The target was an ABC transporter permease from Bacillus, possibly a single domain of it: MGIGVGAKQGKEMTAYEYSRDQRNYFRSLIADWQRQNALKTTSESVKQTNLDRIKMLEYMISLQKQQ

The starting antibody Fv, with its heavy chain (HC) and light chain (LC) each numbered sequentially, was: VH: EVQLVESGGGLVQPGGSLRLSCAASGFTFSDSYMNWVRQAPGKGLEWVGEILTKAYSYTTHYAESVKGRFTISRDDSKNSLYLQMNSLKTEDTAVYYCARKAIFIPTDDDPNYGKFPWGQGTTVTVSS VL: DIVMTQTPLSLSVTPGQPASISCKSSQSLEQLRALGALNWVLQKPGQSPQRLIYETSNRDSGVPDRFSGSGSGTDFTLKISRVEAEDVGVYYCMQTLYKWTFGQGTKLEIK

The predicted pose of the binder on its target:
Amino acid sequence: MGIGVGAKQGKEMTAYEYSRDQRNYFRSLIADWQRQNALKTTSESVKQTNLDRIKMLEYMISLQKQQ
Amino acid sequence: EVQLVESGGGLVQPGGSLRLSCAASGFTFSDSYMNWVRQAPGKGLEWVGEILTKAYSYTTHYAESVKGRFTISRDDSKNSLYLQMNSLKTEDTAVYYCARKAIFIPTDDDPNYGKFPWGQGTTVTVSS
Amino acid sequence: DIVMTQTPLSLSVTPGQPASISCKSSQSLEQLRALGALNWVLQKPGQSPQRLIYETSNRDSGVPDRFSGSGSGTDFTLKISRVEAEDVGVYYCMQTLYKWTFGQGTKLEIK
């Protein structure tokens, strides 16, 4: 964390649920799912599920207000 | 068939070192995130760490209880995962399992895609 | 870290009766459910762990349909509609999104 120490109570924990290491890990998953969607053999159903997961991870990454 | 076989366990004194191996077959090892999990006698499961693929420079992550003492590595040409354990403590006594993380969505017709295999485990005993 | 808390820790069931195991996370798991990161694992006596349920509710291949998983928010449930002798062992919930964490385990026994 390293920021807003006194303001980090239960509500702020929700706003800071993910660390920099966690966000970087999520970016690796996003990249992997994007790679799966680029394969000719990936069905439209799987492509849509990956897109929904990527959108969720991008949302989760964006929740971090400070690094 | 997907298989993971751990080896290298044994008896070691506190402060000692030991290197565990995990031989993988039946899946594309080089595309898989690999994990170590342990279970102390009579206790639950505890995650030890994870190593990512070459695309992510083999980045590793560790449980706080082992950080700085344990090192995960892999050799994709040998389909092998390793755990180097240094400065061993009695609380490191456990059965050690390697495990694959499935990161790709299983396809309807591929029974091995997305499988989450665990090996049989290898026992490490840290005792004076 | 995401803490996973199981209840009960021990369960004794008459054969043919249902069983239910709860897993509660320290953080909302709606994102984890959507990402397929919530799993259930069974460790039978003397064996390595084996996955039963992945992505909250999907049975692994070979898992009987008497096992079902569900959940929302922070609360997840594994149900066995009719317990059989082969179901004995320790059940763990786990999240695999980041730095895997496990519940404490629920030991299932037959009365």

All structures and binding changes described here were predicted by computation, and none were observed in an experiment.

The first trial made LC L97W/Y98N. LC L97 had rested against target F26, and LC Y98 against target Q22 and Y25. Predicted binding was much weaker, so the starting design remained the template, the best design so far. The variant could not be placed reliably on the target. Crowding at LC 97 or losing the ring at LC 98 could have been responsible.

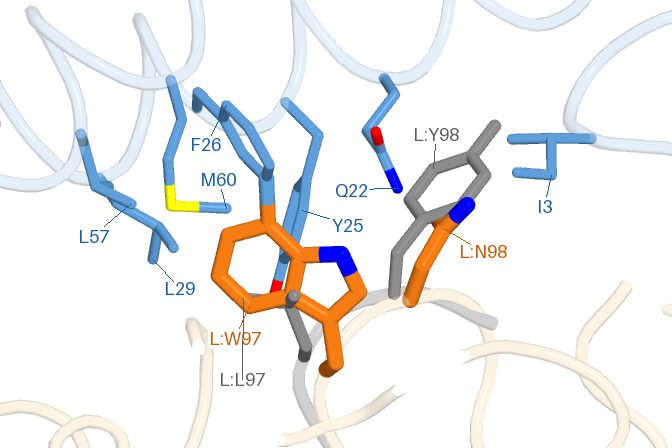
LC L97W/Y98N near target Q22, Y25 and F26, with old side chains gray, new ones orange and target residues blue. In every panel, a dashed line is a polar contact in that particular model; the discussion ignores those that don't recur across predictions.

Trial 2 combined HC Y33I with LC Y98W. HC Y33 had touched target Y25, L29 and D32 and hydrogen-bonded to S28 and D32, while LC Y98 met target Q22 and Y25. The pair underperformed in silico and gave no dependable binding geometry. Isoleucine lacks tyrosine's hydrogen-bonding group, though the bulkier tryptophan may also have contributed.

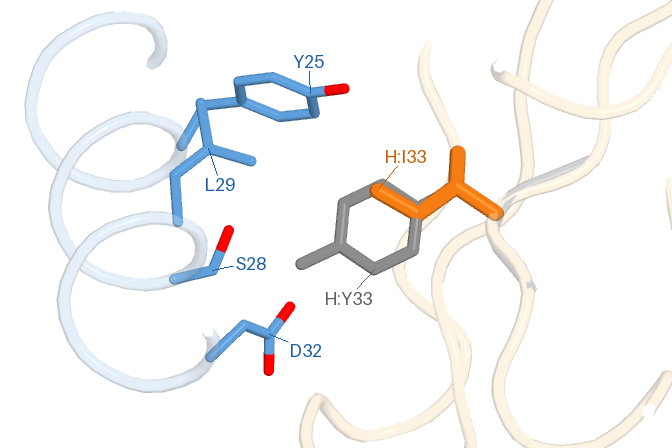
HC Y33I overlaid on the template's pose, beside target Y25, S28, L29 and D32.

In trial 3, HC P106S replaced a proline that grazed target V46, and LC Y98F removed the hydroxyl from the ring against target Q22 and Y25. Predicted binding was stronger, and this became the template. The antibody shifted, although both new residues kept their predecessors' contacts. Serine may have let the CDR-H3 loop settle differently, but neither mutation was tested alone.

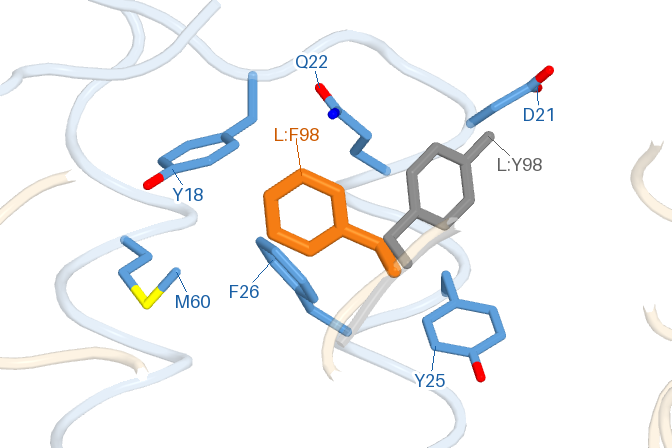
LC Y98F with target D21, Q22, Y25 and F26.

Trial 4 tested HC Y33F/I105V. In the template, HC Y33 touched target Y25 and L29 and hydrogen-bonded to D32. HC I105 lay against target V46, T49 and R53, with a backbone hydrogen bond to Q36. The variant underperformed by a wide margin in silico, and its placement was uncertain. Losing a hydroxyl, a little nonpolar bulk or both was apparently costly.

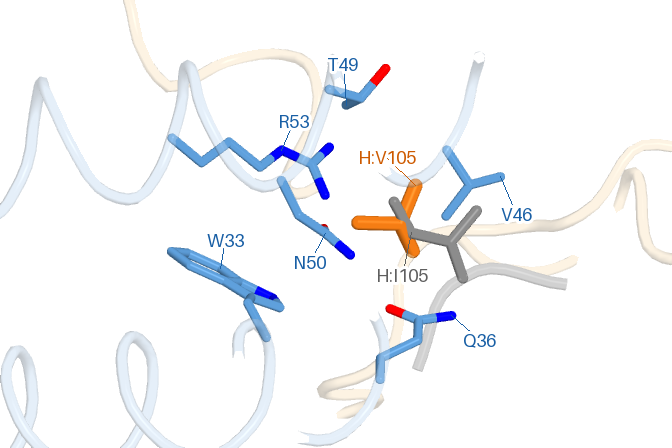
HC I105V among target Q36, V46, T49 and R53.

Trial 5 made HC Y33L alone, replacing the same tyrosine next to target Y25, L29 and D32. Predicted binding was far weaker, and no reliable pose emerged. This isolated the importance of HC 33 and suggested that hydrophobic bulk could not stand in for a ring carrying a hydrogen-bond donor.

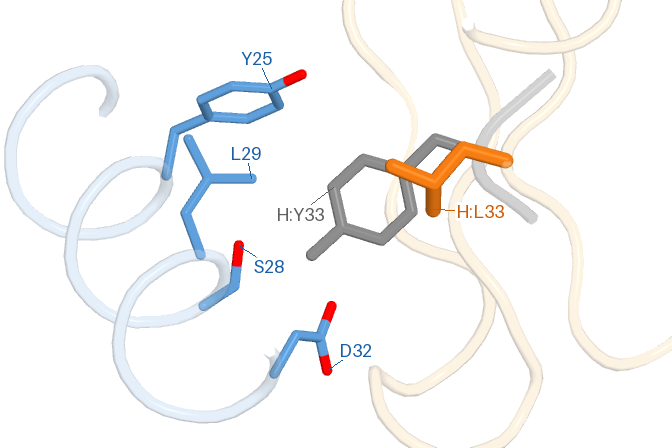
HC Y33L laid onto the template's pose near target Y25, L29 and D32.

HC F104Q/D109Q followed in trial 6. HC F104 had leaned on target D32 and Q36, and HC D109 on target T41. The result was much weaker predicted binding. HC Q109 still met target T41, but HC Q104 only brushed target D32 and W33. Lost aromatic packing against the helix seemed the likelier cause, although removing the aspartate's charge could also have mattered.

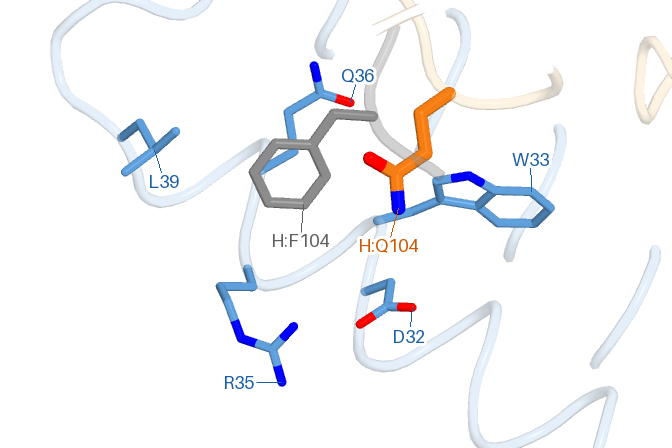
HC F104Q beside target D32, W33 and Q36.

Trial 7 paired HC S106T with LC E30D. The serine had only skimmed target V46, and the glutamate had no lasting contact. This variant underperformed the template in silico. The new side chains were equally peripheral, but the antibody moved and HC Y56 gained a hydrogen bond to the backbone of target D32. These contacts did not explain the decline.

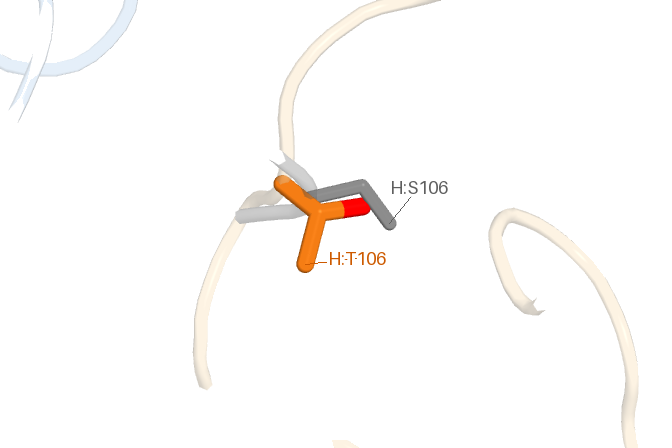
HC S106T, with no target residue near enough to draw.

Trial 8 introduced HC Y33F/F104L. The tyrosine had touched target Y25 and L29 and hydrogen-bonded to D32, while the phenylalanine covered target D32 and Q36. Binding was predicted to be much weaker, with no trustworthy pose. Both mutations altered partners of target D32, so the grip on that part of the helix may have suffered.

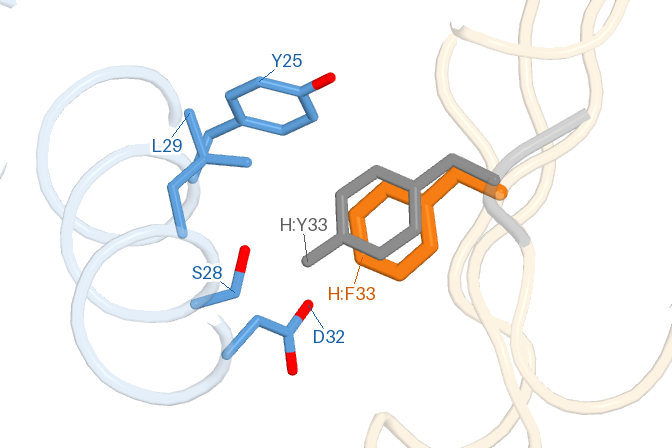
HC Y33F superimposed on the template's pose, with target Y25, S28, L29 and D32.

In trial 9, HC Y33N put a short polar residue in place of the tyrosine facing target Y25, L29 and D32, and LC L29V changed a leucine with no stable target contact. The design greatly underperformed in silico. Neither new residue engaged the target steadily, the antibody shifted, and HC E50 lost its hydrogen bond to target Y25. Asparagine was probably too short to reach the tyrosine's partners.

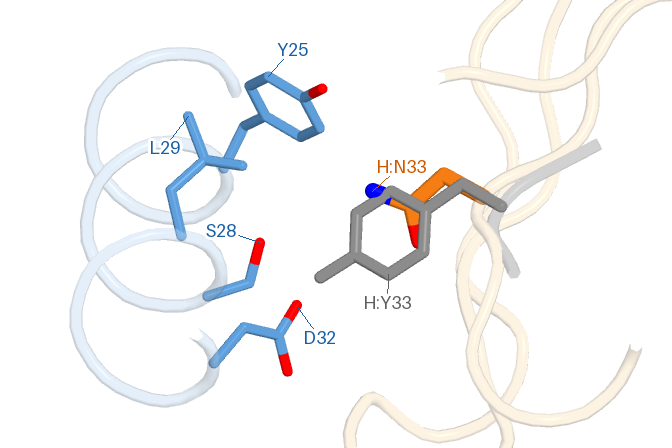
HC Y33N with target Y25, S28, L29 and D32.

Trial 10 added two rings through HC I105Y and LC Q31F. HC I105 had contacted target V46, T49 and R53 and bonded to Q36 through its backbone. LC Q31 had hydrogen-bonded to target Y18 and touched M60. Predicted binding became far weaker. In a shifted pose, HC Y105 met target W33 and made a backbone hydrogen bond to R53, while LC F31 lay against target M56, Y59 and M60. The new contacts apparently did not make up for those lost.

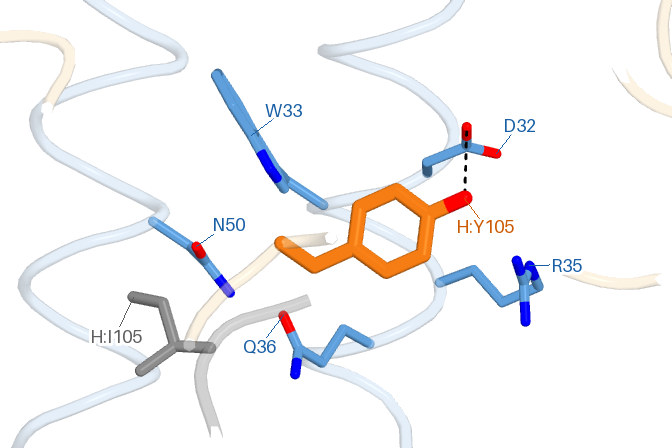
HC I105Y near target W33, Q36 and N50, with the template laid onto the variant's pose.

Trial 11 combined HC D31W, at an aspartate that just reached target R35, with LC F98T, at the ring against target Q22 and Y25. It underperformed heavily in silico and could not be positioned with confidence. Either the added HC bulk or the missing LC ring might have disrupted the fit.

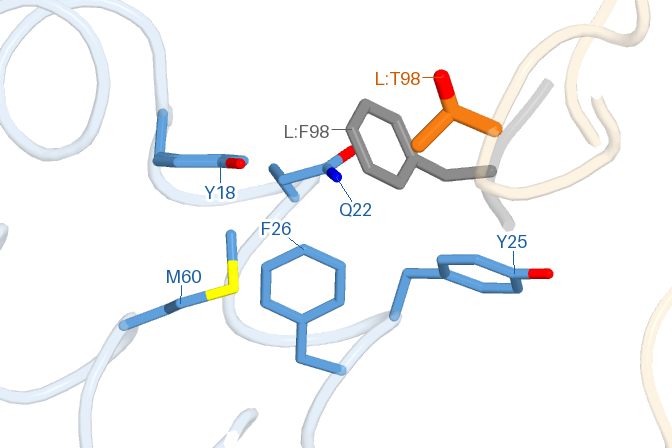
LC F98T near target Q22, Y25 and F26.

Trial 12 made LC F98T by itself, again replacing the ring that met target Q22 and Y25. Predicted binding was much weaker, and the pose was unresolved. This mutation was therefore enough to cause a large decline, probably because a small, branched side chain could not cover the same surface.

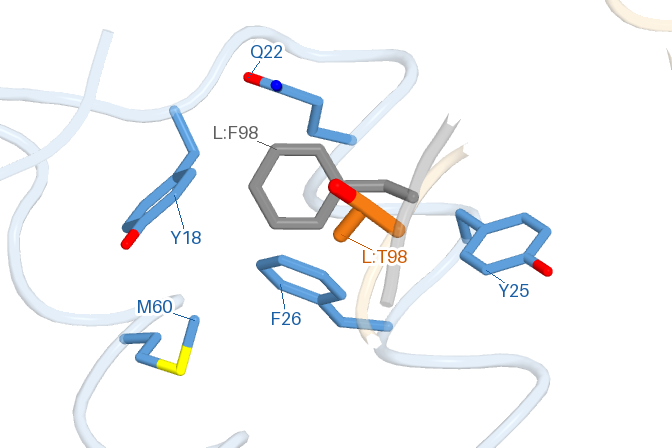
LC F98T overlaid on the template's pose beside target Q22, Y25 and F26.

Trial 13 tested LC S28Y, at a CDR-L1 serine with no persistent target contact. It outperformed the template in silico and was carried forward. The tyrosine made glancing contact with target Y18. Its longer reach may have extended the edge of the interface, though such a light touch hardly established the mechanism.

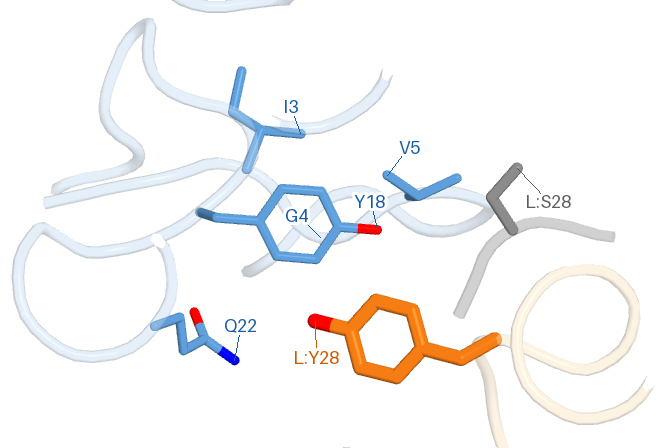
LC S28Y with target I3, V5, Y18 and Q22.

Trial 14 brought together HC Y33R and LC F98Y. In the new template, HC Y33 touched target Y25, L29 and D32 and hydrogen-bonded to S28 and D32, while LC F98 met target D21, Q22 and Y25. Predicted binding was essentially unchanged, and the template was kept. HC R33 hydrogen-bonded to target S28 and formed a salt bridge with D32. LC Y98 retained target Q22 and Y25, but both it and HC H61 lost touch with target D21. Unlike the earlier replacements at HC 33, arginine is both long and able to donate hydrogen bonds, which probably explained why it was tolerated.

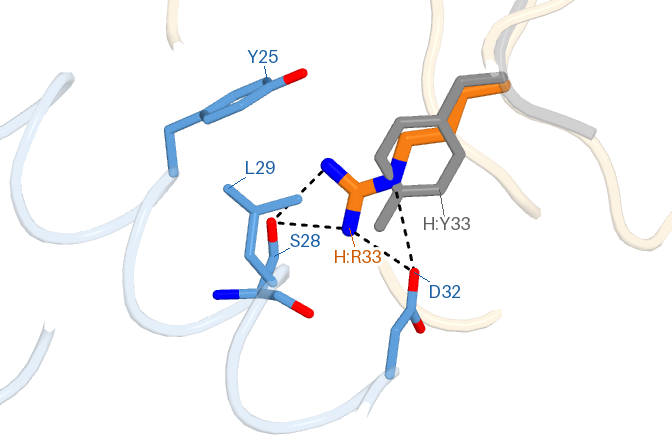
HC Y33R beside target S28 and D32, with the template laid onto the variant's pose.

In trial 15, LC F98Y was paired with HC F116M. LC F98 had rested on target D21, Q22 and Y25, whereas HC F116 had no consistent target partner. Predicted binding was stronger, making this the template. LC Y98 lay against target Q22 and Y25, and HC M116 stayed off the interface. HC H61 lost contact with target D21, as did HC F104 with target R35. The contacts did not account for the gain, which might have come from an indirect effect on CDR-H3, the restored hydroxyl or both.

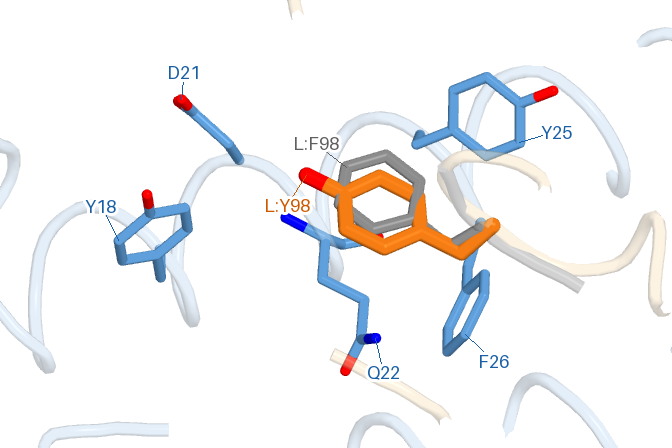
LC F98Y near target D21, Q22 and Y25, with the earlier antibody laid onto the variant's pose.

Trial 16 made HC Y113N and LC L35I. HC Y113 had only grazed target Q36, but LC L35 nestled among target W33, R53, M56, L57 and M60. The variant underperformed in silico. HC N113 still grazed target Q36, and HC I103 gained a backbone hydrogen bond to target R53, but LC I35 kept only target M56 and L57. Isoleucine branches closer to the backbone and probably filled this patch less well.

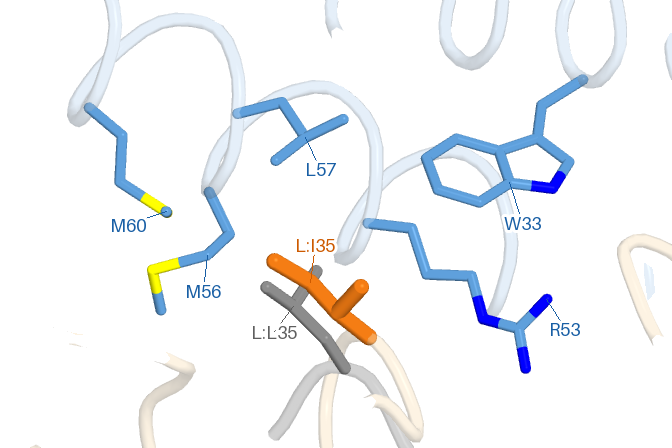
LC L35I among target W33, R53, M56, L57 and M60.

Trial 17 enlarged two residues with HC I105W and LC G36V. The isoleucine had sat against target V46 and T49, and the glycine lightly touched target R53. Predicted binding was much weaker. The antibody shifted, with HC W105 meeting target W33 and R53 and bonding to Q36 through its backbone, while LC V36 found no steady partner. LC Q27 and A34 gained contacts with target Q22 and D52, but HC Y33, Y56 and I103 lost packing against target D32, A31 and L29, respectively. The extra bulk may have pried the HC away from that helix.

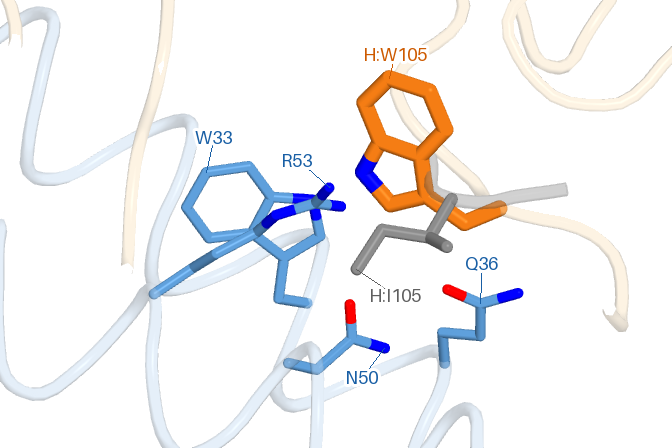
HC I105W near target W33, Q36 and R53, with the template laid onto the variant's pose.

The best design overall came from trial 15 and far outperformed the start in silico. It carried HC P106S/F116M and LC S28Y, with LC 98 back at its original tyrosine: VH: EVQLVESGGGLVQPGGSLRLSCAASGFTFSDSYMNWVRQAPGKGLEWVGEILTKAYSYTTHYAESVKGRFTISRDDSKNSLYLQMNSLKTEDTAVYYCARKAIFISTDDDPNYGKMPWGQGTTVTVSS VL: DIVMTQTPLSLSVTPGQPASISCKSSQYLEQLRALGALNWVLQKPGQSPQRLIYETSNRDSGVPDRFSGSGSGTDFTLKISRVEAEDVGVYYCMQTLYKWTFGQGTKLEIK

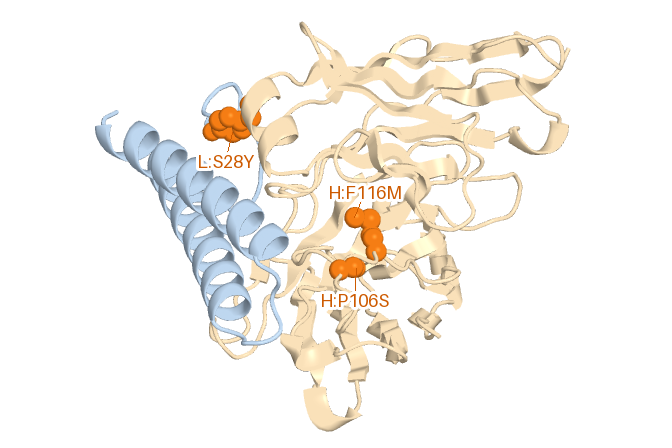
The final complex, with the target pale blue, the antibody pale orange and side chains that differ from the start shown as orange spheres.

For this target, the predictions favored preserving the central contacts and making changes around them, such as a tyrosine at LC 28. HC 33 appeared to need a long hydrogen-bond donor reaching target S28 and D32, either tyrosine or, in one paired trial, arginine. At LC 98, tyrosine or phenylalanine suited target Q22 and Y25. In the final model, HC E50, L52, H61 and K101 also engaged target Y25, HC Y56 held target S28 and D32, LC L97 met target F26, and LC E55 formed a salt bridge with target R53.

With less certainty, because the mutations came in pairs, the predictions favored a ring at HC 104 against target D32, W33 and Q36, isoleucine at HC 105 against target V46 and T49, and leucine at LC 35 in the patch around target W33 and M56. They argued against short or purely nonpolar residues at HC 33, removing the ring at LC 98, and putting large aromatics at HC 105.